Reshaping a minibinder against the zinc-binding loop region of a homing endonuclease domain protein

The surface this binder covers is a patch of hydrophobic and aromatic side chains, mostly on helices, with charged residues around its rim. It belongs to the zinc-binding loop region of a homing endonuclease domain-containing protein from Rhodobacterales.

Target sequence: MPQLQFFDFRDNSQQLWDEILATQKDAAQSLAYKLVSEAVRDENGCLLTETTATRKVRFARLQFTAYRFIYCALTETAASSDQVIRHRCHNRRCVNPEHLTIGTKADNKHDDWEYWANGIDRAYLGTVAMHP

Starting minibinder, 79 residues: QSKEERREHRRFIARIIIRILVRRAGGGGSRPEIKRRVRRVIAVFAAADAADDDDDGADVAAIVAELLEEVDRELDKLN

Co-folded model of the target and the binder:
């Protein structure tokens, strides 16, 4: 068979998560569970941290935004530094992993623009958070 | 917050975590392997319920059974 592969580059974020998921997955998922269970539920099903800003989390001597850590740990996703975790609820304090979707920076900007223009999408509350 | 509200909140969280663990992309696990992983999460929730409601004698086995039924329902949706 012809060799169709060439060198795949994995950036530092992907390599970090590869290592975490290979050797510390249970600990990362347990911390993610703890963080989610400490958040307070609002009327939209968002799970909100107590801080007014995005919460930071330490794991394995590294610091993460809480929602990115939770998403990557629970879905076992090695997100690259070019990938963002989108808030489909449009609330940056939310750590409900069902309100989070991986995407591009362009996707995230489009989400912000749609929210500014149209408010919360009526479909968002019923269906979208349930899909990868 | 009342004991019932805390318990409802923990169950709400447990169901979210269960759905994500069951539906996770990639990795590919057999049904028994997925259930073993999810049982650890269920045990953490059940222990928290038991600790918080010490005086009502919460039935840990019933909580575990309820959450495992949720796992089976979510696994059935993926087929």
């Amino acid at each position: 068979m012809p060799q169709l592969q060439f060198f795949d580059f994995r950036d530092n974020s992907q390599q970090l998560w590869d290592e975490i998921l290979a050797t510390q997955k249970d600990a990362a998922q347990s911390l993610a569970y703890k963080l989610v269970s400490e958040a307070v539920r609002d009327e939209n099903g968002c799970l909100l941290t107590e801080t007014t800003a995005t919460r930071k989390v330490r794991f394995a001597r590294l610091q993460f935004t809480a929602y990115r850590f939770i998403y990557c740990a629970l879905t076992e996703t090695a997100a690259s530094s070019d990938q963002v975790i989108r808030h489909r609820c449009h609330n940056r304090r939310c750590v409900n992993p069902e309100h989070l979707t991986i995407g591009t920076k362009a996707d995230n900007k489009h989400d912000d623009w749609e929210y500014w223009a149209n408010g919360i999408d009526r479909a968002y509350l019923g269906t979208v958070a349930m899909h990868p | 917050q009342s004991k019932e509200e805390r318990r409802e909140h923990r169950r709400f969280i447990a169901r979210i975590i269960i759905r994500i663990l069951v539906r996770r992309a990639g990795g590919g696990g057999s049904r028994p392997e997925i259930k073993r992983r999810v049982r650890r999460v269920i045990a953490v929730f059940a222990a928290a319920d038991a600790a918080d409601d010490d005086d009502d004698g919460a039935d840990v086995a019933a909580i575990v059974a309820e959450l495992l039924e949720e796992v089976d329902r979510e696994l059935d949706k993926l087929n």

The binder's first helix lays Phe12, Ile13, Ile16, Ile17 and Ile20 across a patch that includes target Tyr33, Val36, Leu47, Leu74 and Pro97. Charged binder residues pair with target Arg41, Glu76 and Glu98, while the second helix reaches target Asp26 and Tyr33.

All structures and outcomes here are computed predictions, and none comes from an experiment. Each design mutates the working design, the best one so far, and is compared with it.

Design 1. Two mutations go into the first helix: Glu8 to Pro and Ile20 to Gln. Glu8 forms a salt bridge with target Arg41, and Ile20 rests against target Leu74, Pro97 and Glu98. The modelled interface deteriorates sharply, so the starting sequence stays. The binder can no longer be placed reliably. Proline may disturb the helix, and polar glutamine may suit the greasy patch poorly, but their effects cannot be separated.

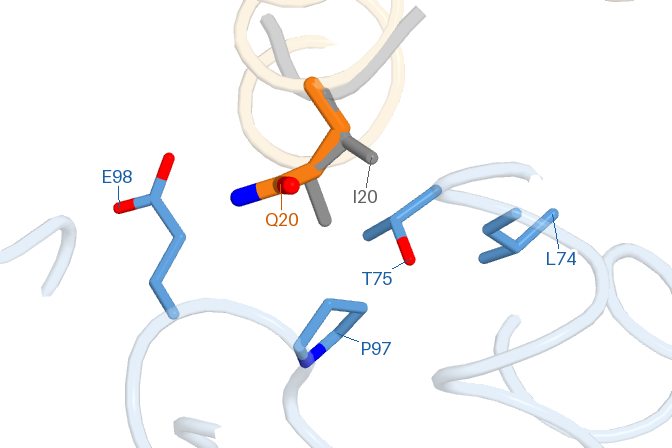
Ile20 to Gln, with the old side chain in gray, the new one in orange, and target Leu74, Thr75, Pro97 and Glu98 in blue. In every panel, a dashed line is a polar contact in that particular model; the description keeps to bonds found in a majority of the models.

Design 2. Binder Gly28, a loop residue with no consistent contact with the target, changes to Thr. The predicted effect is neutral, and the mutation is not kept. Threonine also stays clear of the target, which probably explains the indifference.

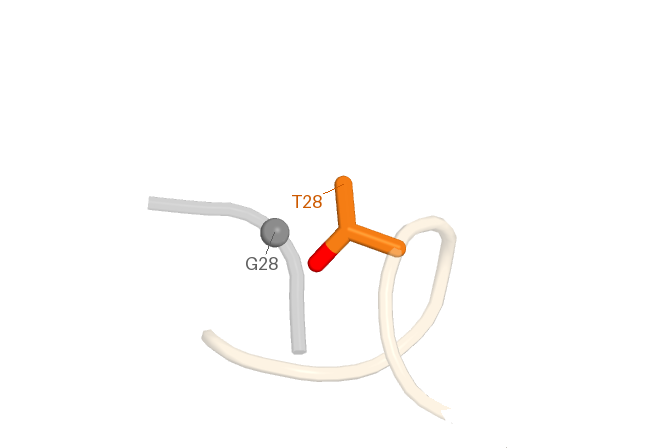
Gly28 to Thr, with no target residue near enough to be drawn.

Design 3. Ile13 to Val trims a first-helix side chain that sits against target Val36, Ser37 and Leu47. The modelled interaction gets stronger, and Val13 enters the working design. Valine keeps target Val36 and Ser37 and exchanges Leu47 for Tyr33, while binder Ile17 now reaches target Leu74. A smaller hydrophobic residue may let the helix settle more comfortably.

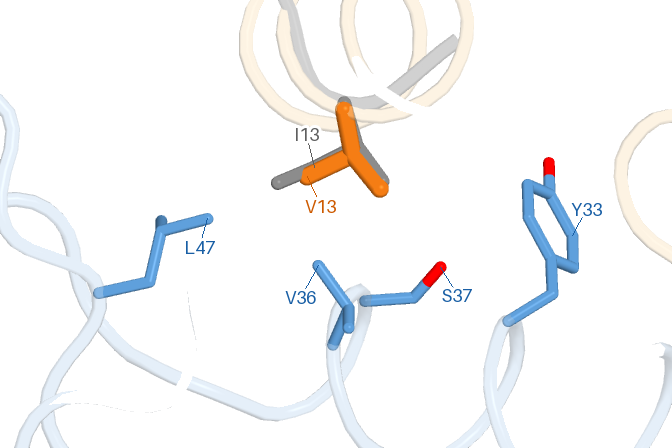
Ile13 to Val beside target Tyr33, Val36, Ser37 and Leu47.

Design 4. Arg10 to His, in the first helix, comes with Asp55 to Leu, in a loop. Neither original residue has a lasting partner on the target. The modelled interface is essentially unchanged, and both mutations are dropped. His10 only grazes target Tyr33, Leu55 stays out of the interface, and binder Arg23 loses a salt bridge to target Glu98. Both mutated positions appear peripheral.

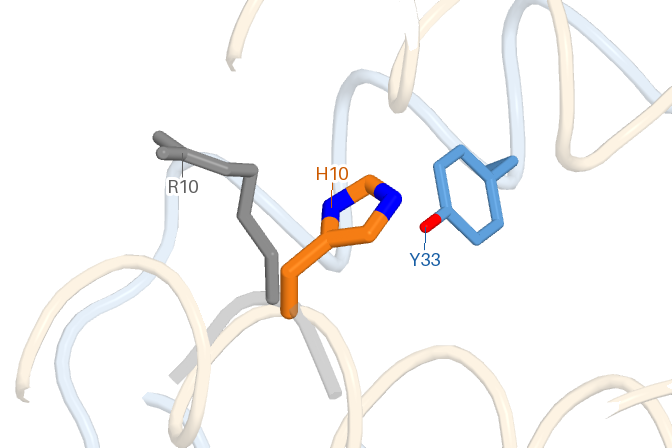
Arg10 to His near target Tyr33.

Design 5. The first helix receives His9 to Asn and Ala14 to Phe. His9 hydrogen-bonds to the backbone of target Ser37 and Ala39, and Ala14 brushes target Tyr33. The predicted effect is negative, and neither is kept. Asn9 bonds to the backbone of target Ala39 and Arg41, while Phe14 finds no stable partner. Among other shifts, binder Ile17 leaves target Leu74 and binder Arg15 approaches the similarly charged target Arg41. The helix may sit less favorably, through either mutation.

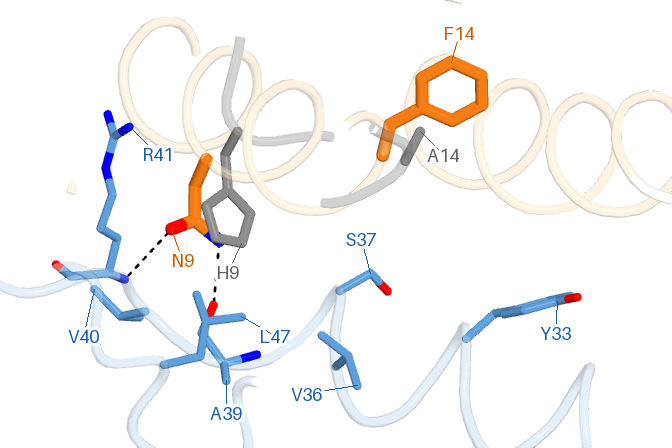
His9 to Asn and Ala14 to Phe, with target residues including Tyr33, Ser37, Ala39 and Arg41.

Design 6. Ile20 to Ala shortens the first-helix side chain that covers target Leu74, Pro97 and Glu98. The modelled interaction gets weaker, and the working design stands. Alanine retains only target Pro97, and packing is also lost between binder Val13 and target Tyr33 and between binder Arg40 and target Asp26. With its neighbors unchanged, alanine probably leaves a gap that the helix cannot close.

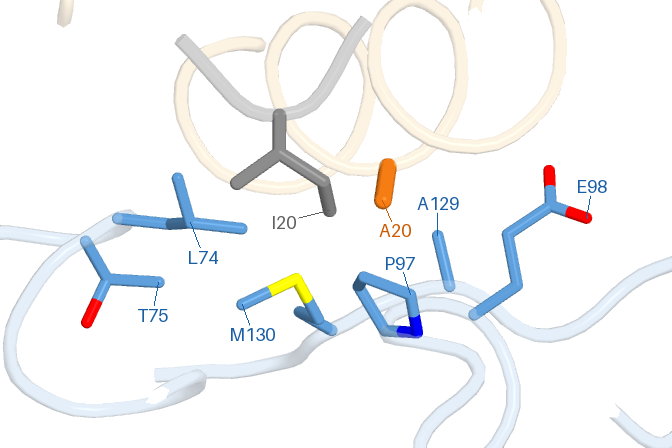
Ile20 to Ala, with target residues including Leu74, Thr75, Pro97 and Glu98.

Design 7. Leu21 to Phe enlarges a first-helix residue that only skims target Gln29 and Leu74. The modelled interaction holds about level, so leucine stays. The ring makes fuller contact with both residues, but binder Ile20 slips off target Glu98. The gain and the loss may cancel.

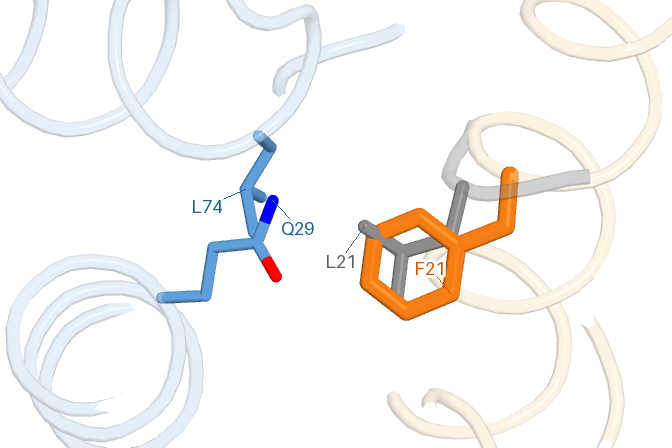
Leu21 to Phe next to target Gln29 and Leu74.

Design 8. Arg19 to Asn and Ile20 to Pro alter neighbors in the first helix. Arg19 forms a salt bridge with target Glu98, and Ile20 lies on target Leu74, Pro97 and Glu98. The predicted effect is strongly negative, and the pair is discarded. No dependable arrangement of the complex emerges. Proline lacks the backbone hydrogen that a helix uses for bonding, making it a likely cause, though the lost charge may contribute.

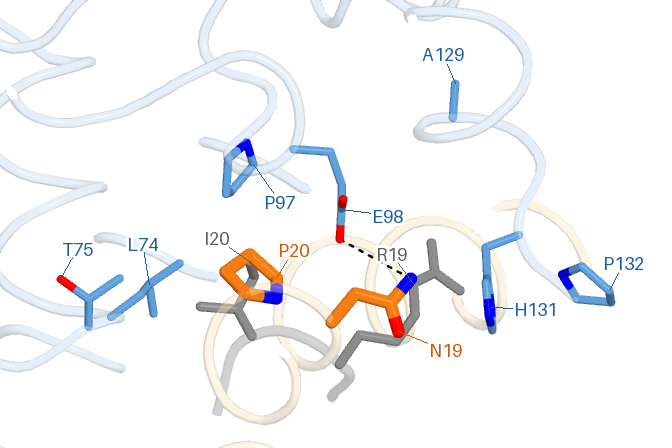
Ile20 to Pro and Arg19 to Asn, with target residues including Leu74, Pro97, Glu98 and His131.

Design 9. Val13 to Met and Leu21 to His in the first helix join Phe45 to Ile in the second. Val13 contacts target Tyr33, Val36 and Ser37, Leu21 lightly meets target Gln29 and Leu74, and Phe45 leans on target Tyr33. The modelled interface deteriorates severely, and none is kept. The binder's position is too uncertain for contacts to explain why. Methionine might crowd a site suited to valine, but the other mutations could matter as much.

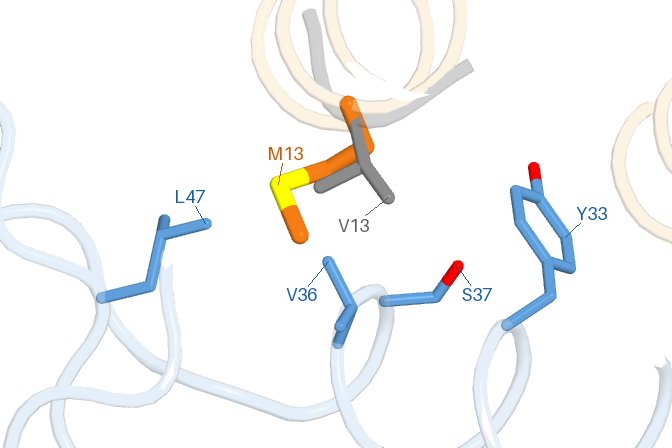
Val13 to Met among target Tyr33, Val36, Ser37 and Leu47.

Design 10. The second helix takes Arg37 to Leu and Phe45 to Leu. Arg37 lies near another positive charge, target Lys25, and Phe45 rests on target Tyr33. The modelled interaction gets much weaker, leaving the working design as it is. Leu37 makes only glancing contact with target Asp26 and Gln29, Leu45 still meets target Tyr33, and binder Ile17 loses target Leu74. These modest changes do not readily explain so large a drop.

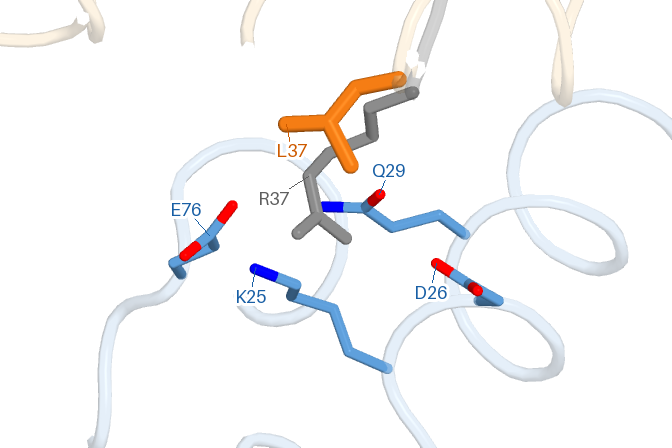
Arg37 to Leu, with target Lys25, Asp26, Gln29 and Glu76.

Design 11. Ile16 to Ala and Ile20 to Ala shrink residues one turn apart in the first helix. Both isoleucines contact target Pro97 and Glu98, and Ile20 also reaches target Leu74. The modelled interface improves, and both alanines are carried forward. Ala16 skims target Asn96, Pro97 and Glu98, and Ala20 sits on Pro97. Binder Phe12, Arg19 and Leu21 gain packing against target Gly45, Glu98 and Thr75 respectively, although binder Val13 and Arg23 lose contacts. Since Ala20 alone is unfavorable in design 6, Ala16 makes the difference in this setting. Shrinking both may let the helix approach in a way that Ile16 otherwise blocks.

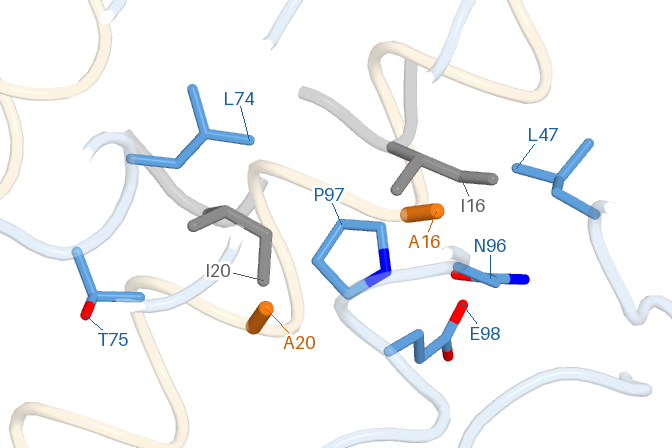
Ile16 to Ala and Ile20 to Ala, with target residues including Leu74, Asn96, Pro97 and Glu98.

Design 12. The first helix receives Phe12 to Leu, Arg23 to Asn and Arg24 to Phe. Phe12 covers target Arg41, Gly45 and Leu47, and Arg23 bonds to the backbone of target Glu98. Arg24 lies along target Tyr71 and Thr75 and hydrogen-bonds to Thr77. The predicted effect is large and negative, so all are dropped. Leu12 keeps only target Arg41, Phe24 keeps only target Thr75, and Asn23 disengages. Thinning both ends of the helix's contact surface is a plausible cause.

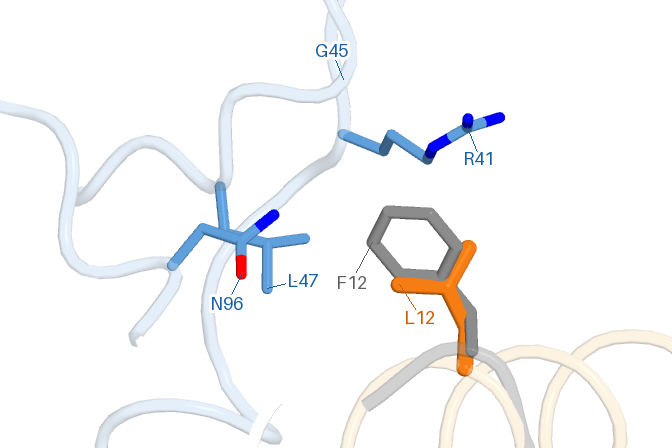
Phe12 to Leu beside target Arg41, Gly45, Leu47 and Asn96.

Design 13. Ala16 to Thr and Arg19 to His change the middle of the first helix. Ala16 lightly touches target Asn96, Pro97 and Glu98, and Arg19 lies against Glu98 in a salt bridge. The modelled interaction stays much the same, and neither is adopted. Thr16 hydrogen-bonds to target Asn96 and Glu98, and His19 also bonds to Glu98. These bonds may simply make up for the lost charge pair.

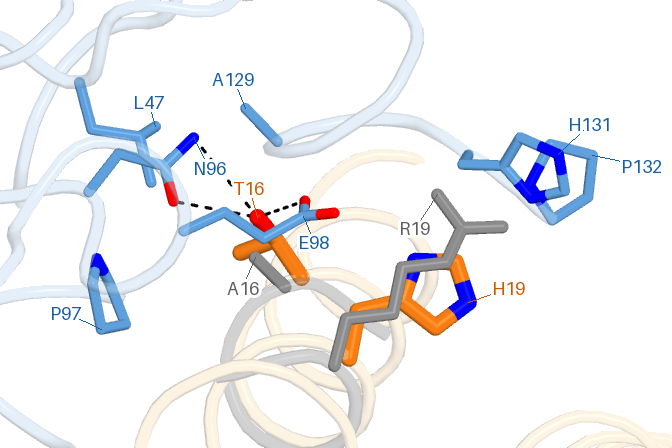
Ala16 to Thr and Arg19 to His, with target residues including Asn96, Pro97, Glu98 and His131.

Design 14. Phe12 to Ile accompanies Ala16 to Gly in the first helix. The ring spans target Arg41, Gly45 and Leu47, while the alanine grazes target Asn96, Pro97 and Glu98. The modelled interface deteriorates, and both are set aside. Gly16 keeps the same light contacts, but Ile12 holds only target Arg41, as leucine does in design 12. This suggests that position 12 needs a broad ring, although glycine may also loosen the helix.

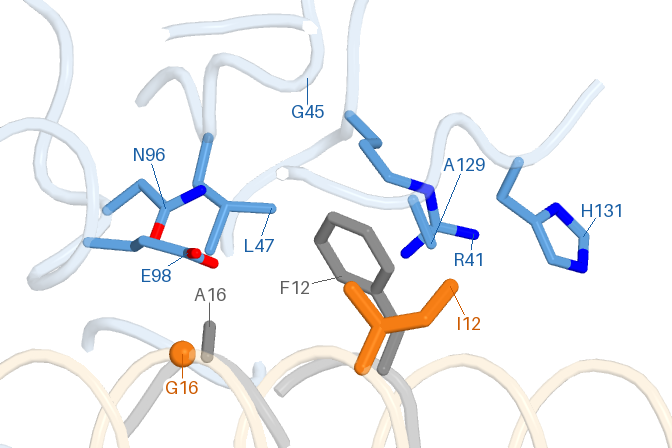
Phe12 to Ile and Ala16 to Gly, with target residues including Arg41, Gly45, Leu47 and Asn96.

Design 15. Arg24 to Gln in the first helix is paired with Phe45 to Met in the second. Arg24 contacts target Tyr71, Thr75 and Thr77, whereas Phe45 has no regular contact in the current working design. The predicted effect is positive, and both mutations are retained. Gln24 rests on target Thr75, and Met45 reaches target Tyr33 as binder Val41 leaves it. Binder Val13 gains target Tyr33, Ser37 and Leu47. Better seating on the central patch may be the reason, with either mutation responsible.

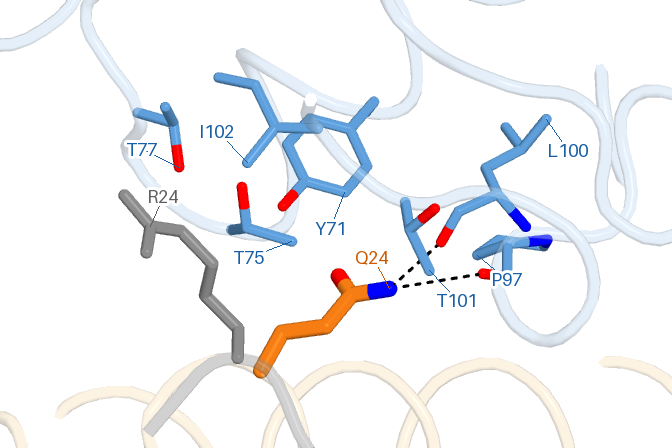
Arg24 to Gln, with target residues including Tyr71, Thr75 and Thr77.

Design 16. Arg37 to Val and Arg40 to Lys both fall in the second helix. By now Arg37 forms a salt bridge with target Glu76 and bonds to the backbone of target Thr75, while Arg40 lies against the like-charged target Lys25. The modelled interaction gets weaker, and both arginines stay. Lys40 pairs with target Asp26 and bonds to Gln29, but Val37 hardly reaches target Glu76. Losing the Arg37 contacts may outweigh what lysine adds.

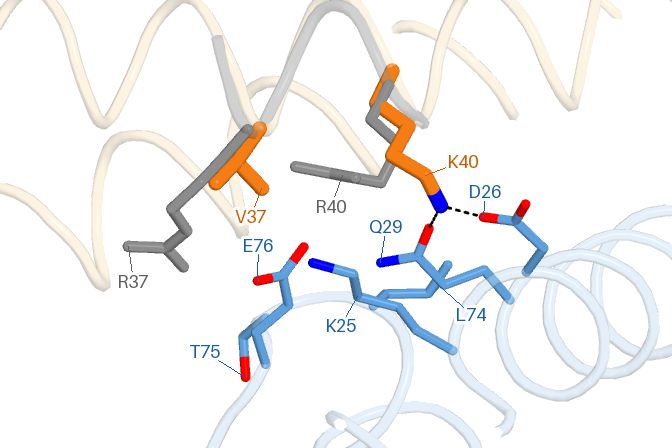
Arg37 to Val and Arg40 to Lys, with target residues including Lys25, Asp26, Gln29 and Glu76.

Design 17. Arg19 to Tyr replaces a first-helix residue lying against target Glu98. Here the predicted effect is negative, so arginine remains. Tyrosine still meets Glu98, but binder Val13 loses target Ser37 and Leu47, and binder Ile17 loses target Pro97. Binder Glu33 also nears the like-charged target Glu76. Despite new hydrogen bonds elsewhere, the bulky, uncharged ring may shift the helix off its hydrophobic seat.

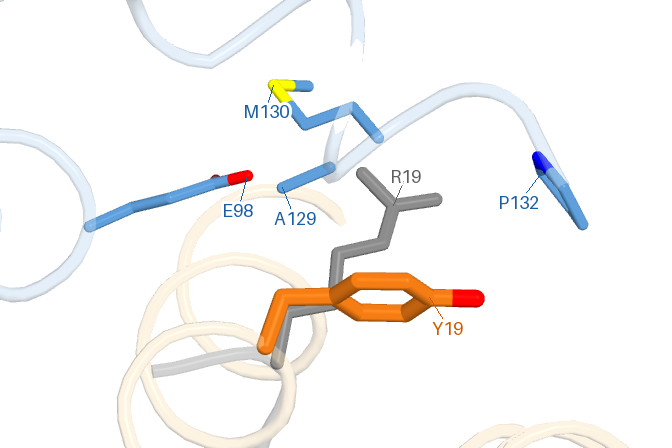
Arg19 to Tyr near target Glu98, Ala129, Met130 and Pro132.

Design 18. Phe12 to Trp and Leu21 to Phe in the first helix come with Val41 to Leu in the second. Phe12 covers target Arg41, Gly45 and Leu47, Leu21 contacts target Leu74 and Thr75, and Val41 brushes target Gln29 and Leu74. The modelled interface improves, and all three are kept. Trp12 preserves the ring's packing and adds a hydrogen bond to the backbone of target His131. Phe21 lies on target Thr75 and Glu76, and Leu41 on target Gln29. Larger side chains probably fill out the edges of the interface, though none can be credited alone.

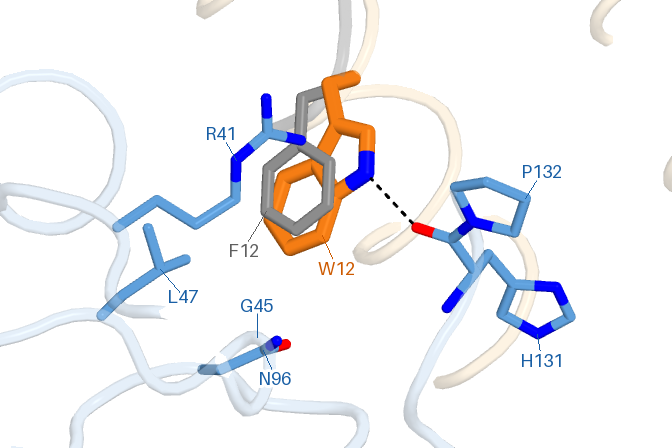
Phe12 to Trp, with target residues including Arg41, Gly45, Leu47 and His131.

Design 18 is the best overall, with a confidently predicted interface and a modelled interaction far stronger than at the start. It carries Phe12 to Trp, Ile13 to Val, Ile16 to Ala, Ile20 to Ala, Leu21 to Phe, Arg24 to Gln, Val41 to Leu and Phe45 to Met.

Final sequence: QSKEERREHRRWVARAIIRAFVRQAGGGGSRPEIKRRVRRLIAVMAAADAADDDDDGADVAAIVAELLEEVDRELDKLN

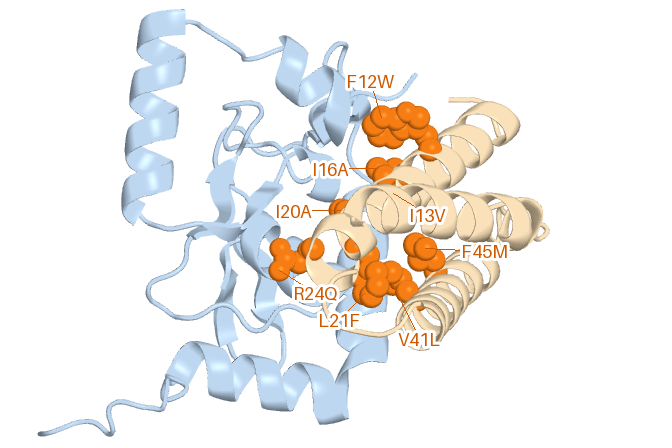
The whole final complex, with the target in pale blue, the binder in pale orange and the side chains that differ from the start as orange spheres.

The predictions favor a first helix with compact side chains in the middle of its contact face and broad ones toward the ends. Binder position 12 suits an aromatic ring over target Arg41, Gly45 and Leu47. Valine is preferred to isoleucine at 13, where it joins binder Ile17 on the patch around target Tyr33, Val36 and Leu74. Positions 16 and 20, facing target Pro97, do best when small together. Binder Phe21, Leu41 and Met45 extend the packing, though each is favorable only as part of a combination, and Phe21 is neutral when tried alone.

Around the rim, the favored design keeps polar partners: binder His9 for the backbone of target Ser37 and Ala39, Gln24 for target Tyr71, Arg19 for target Glu98 and Arg37 for target Glu76. The predictions argue against tyrosine at 19 and against shrinking position 20 while Ile16 remains. With less certainty, because these mutations come with others, they also disfavor proline in the first helix, leucine or isoleucine at 12, and an aliphatic replacement for Arg37.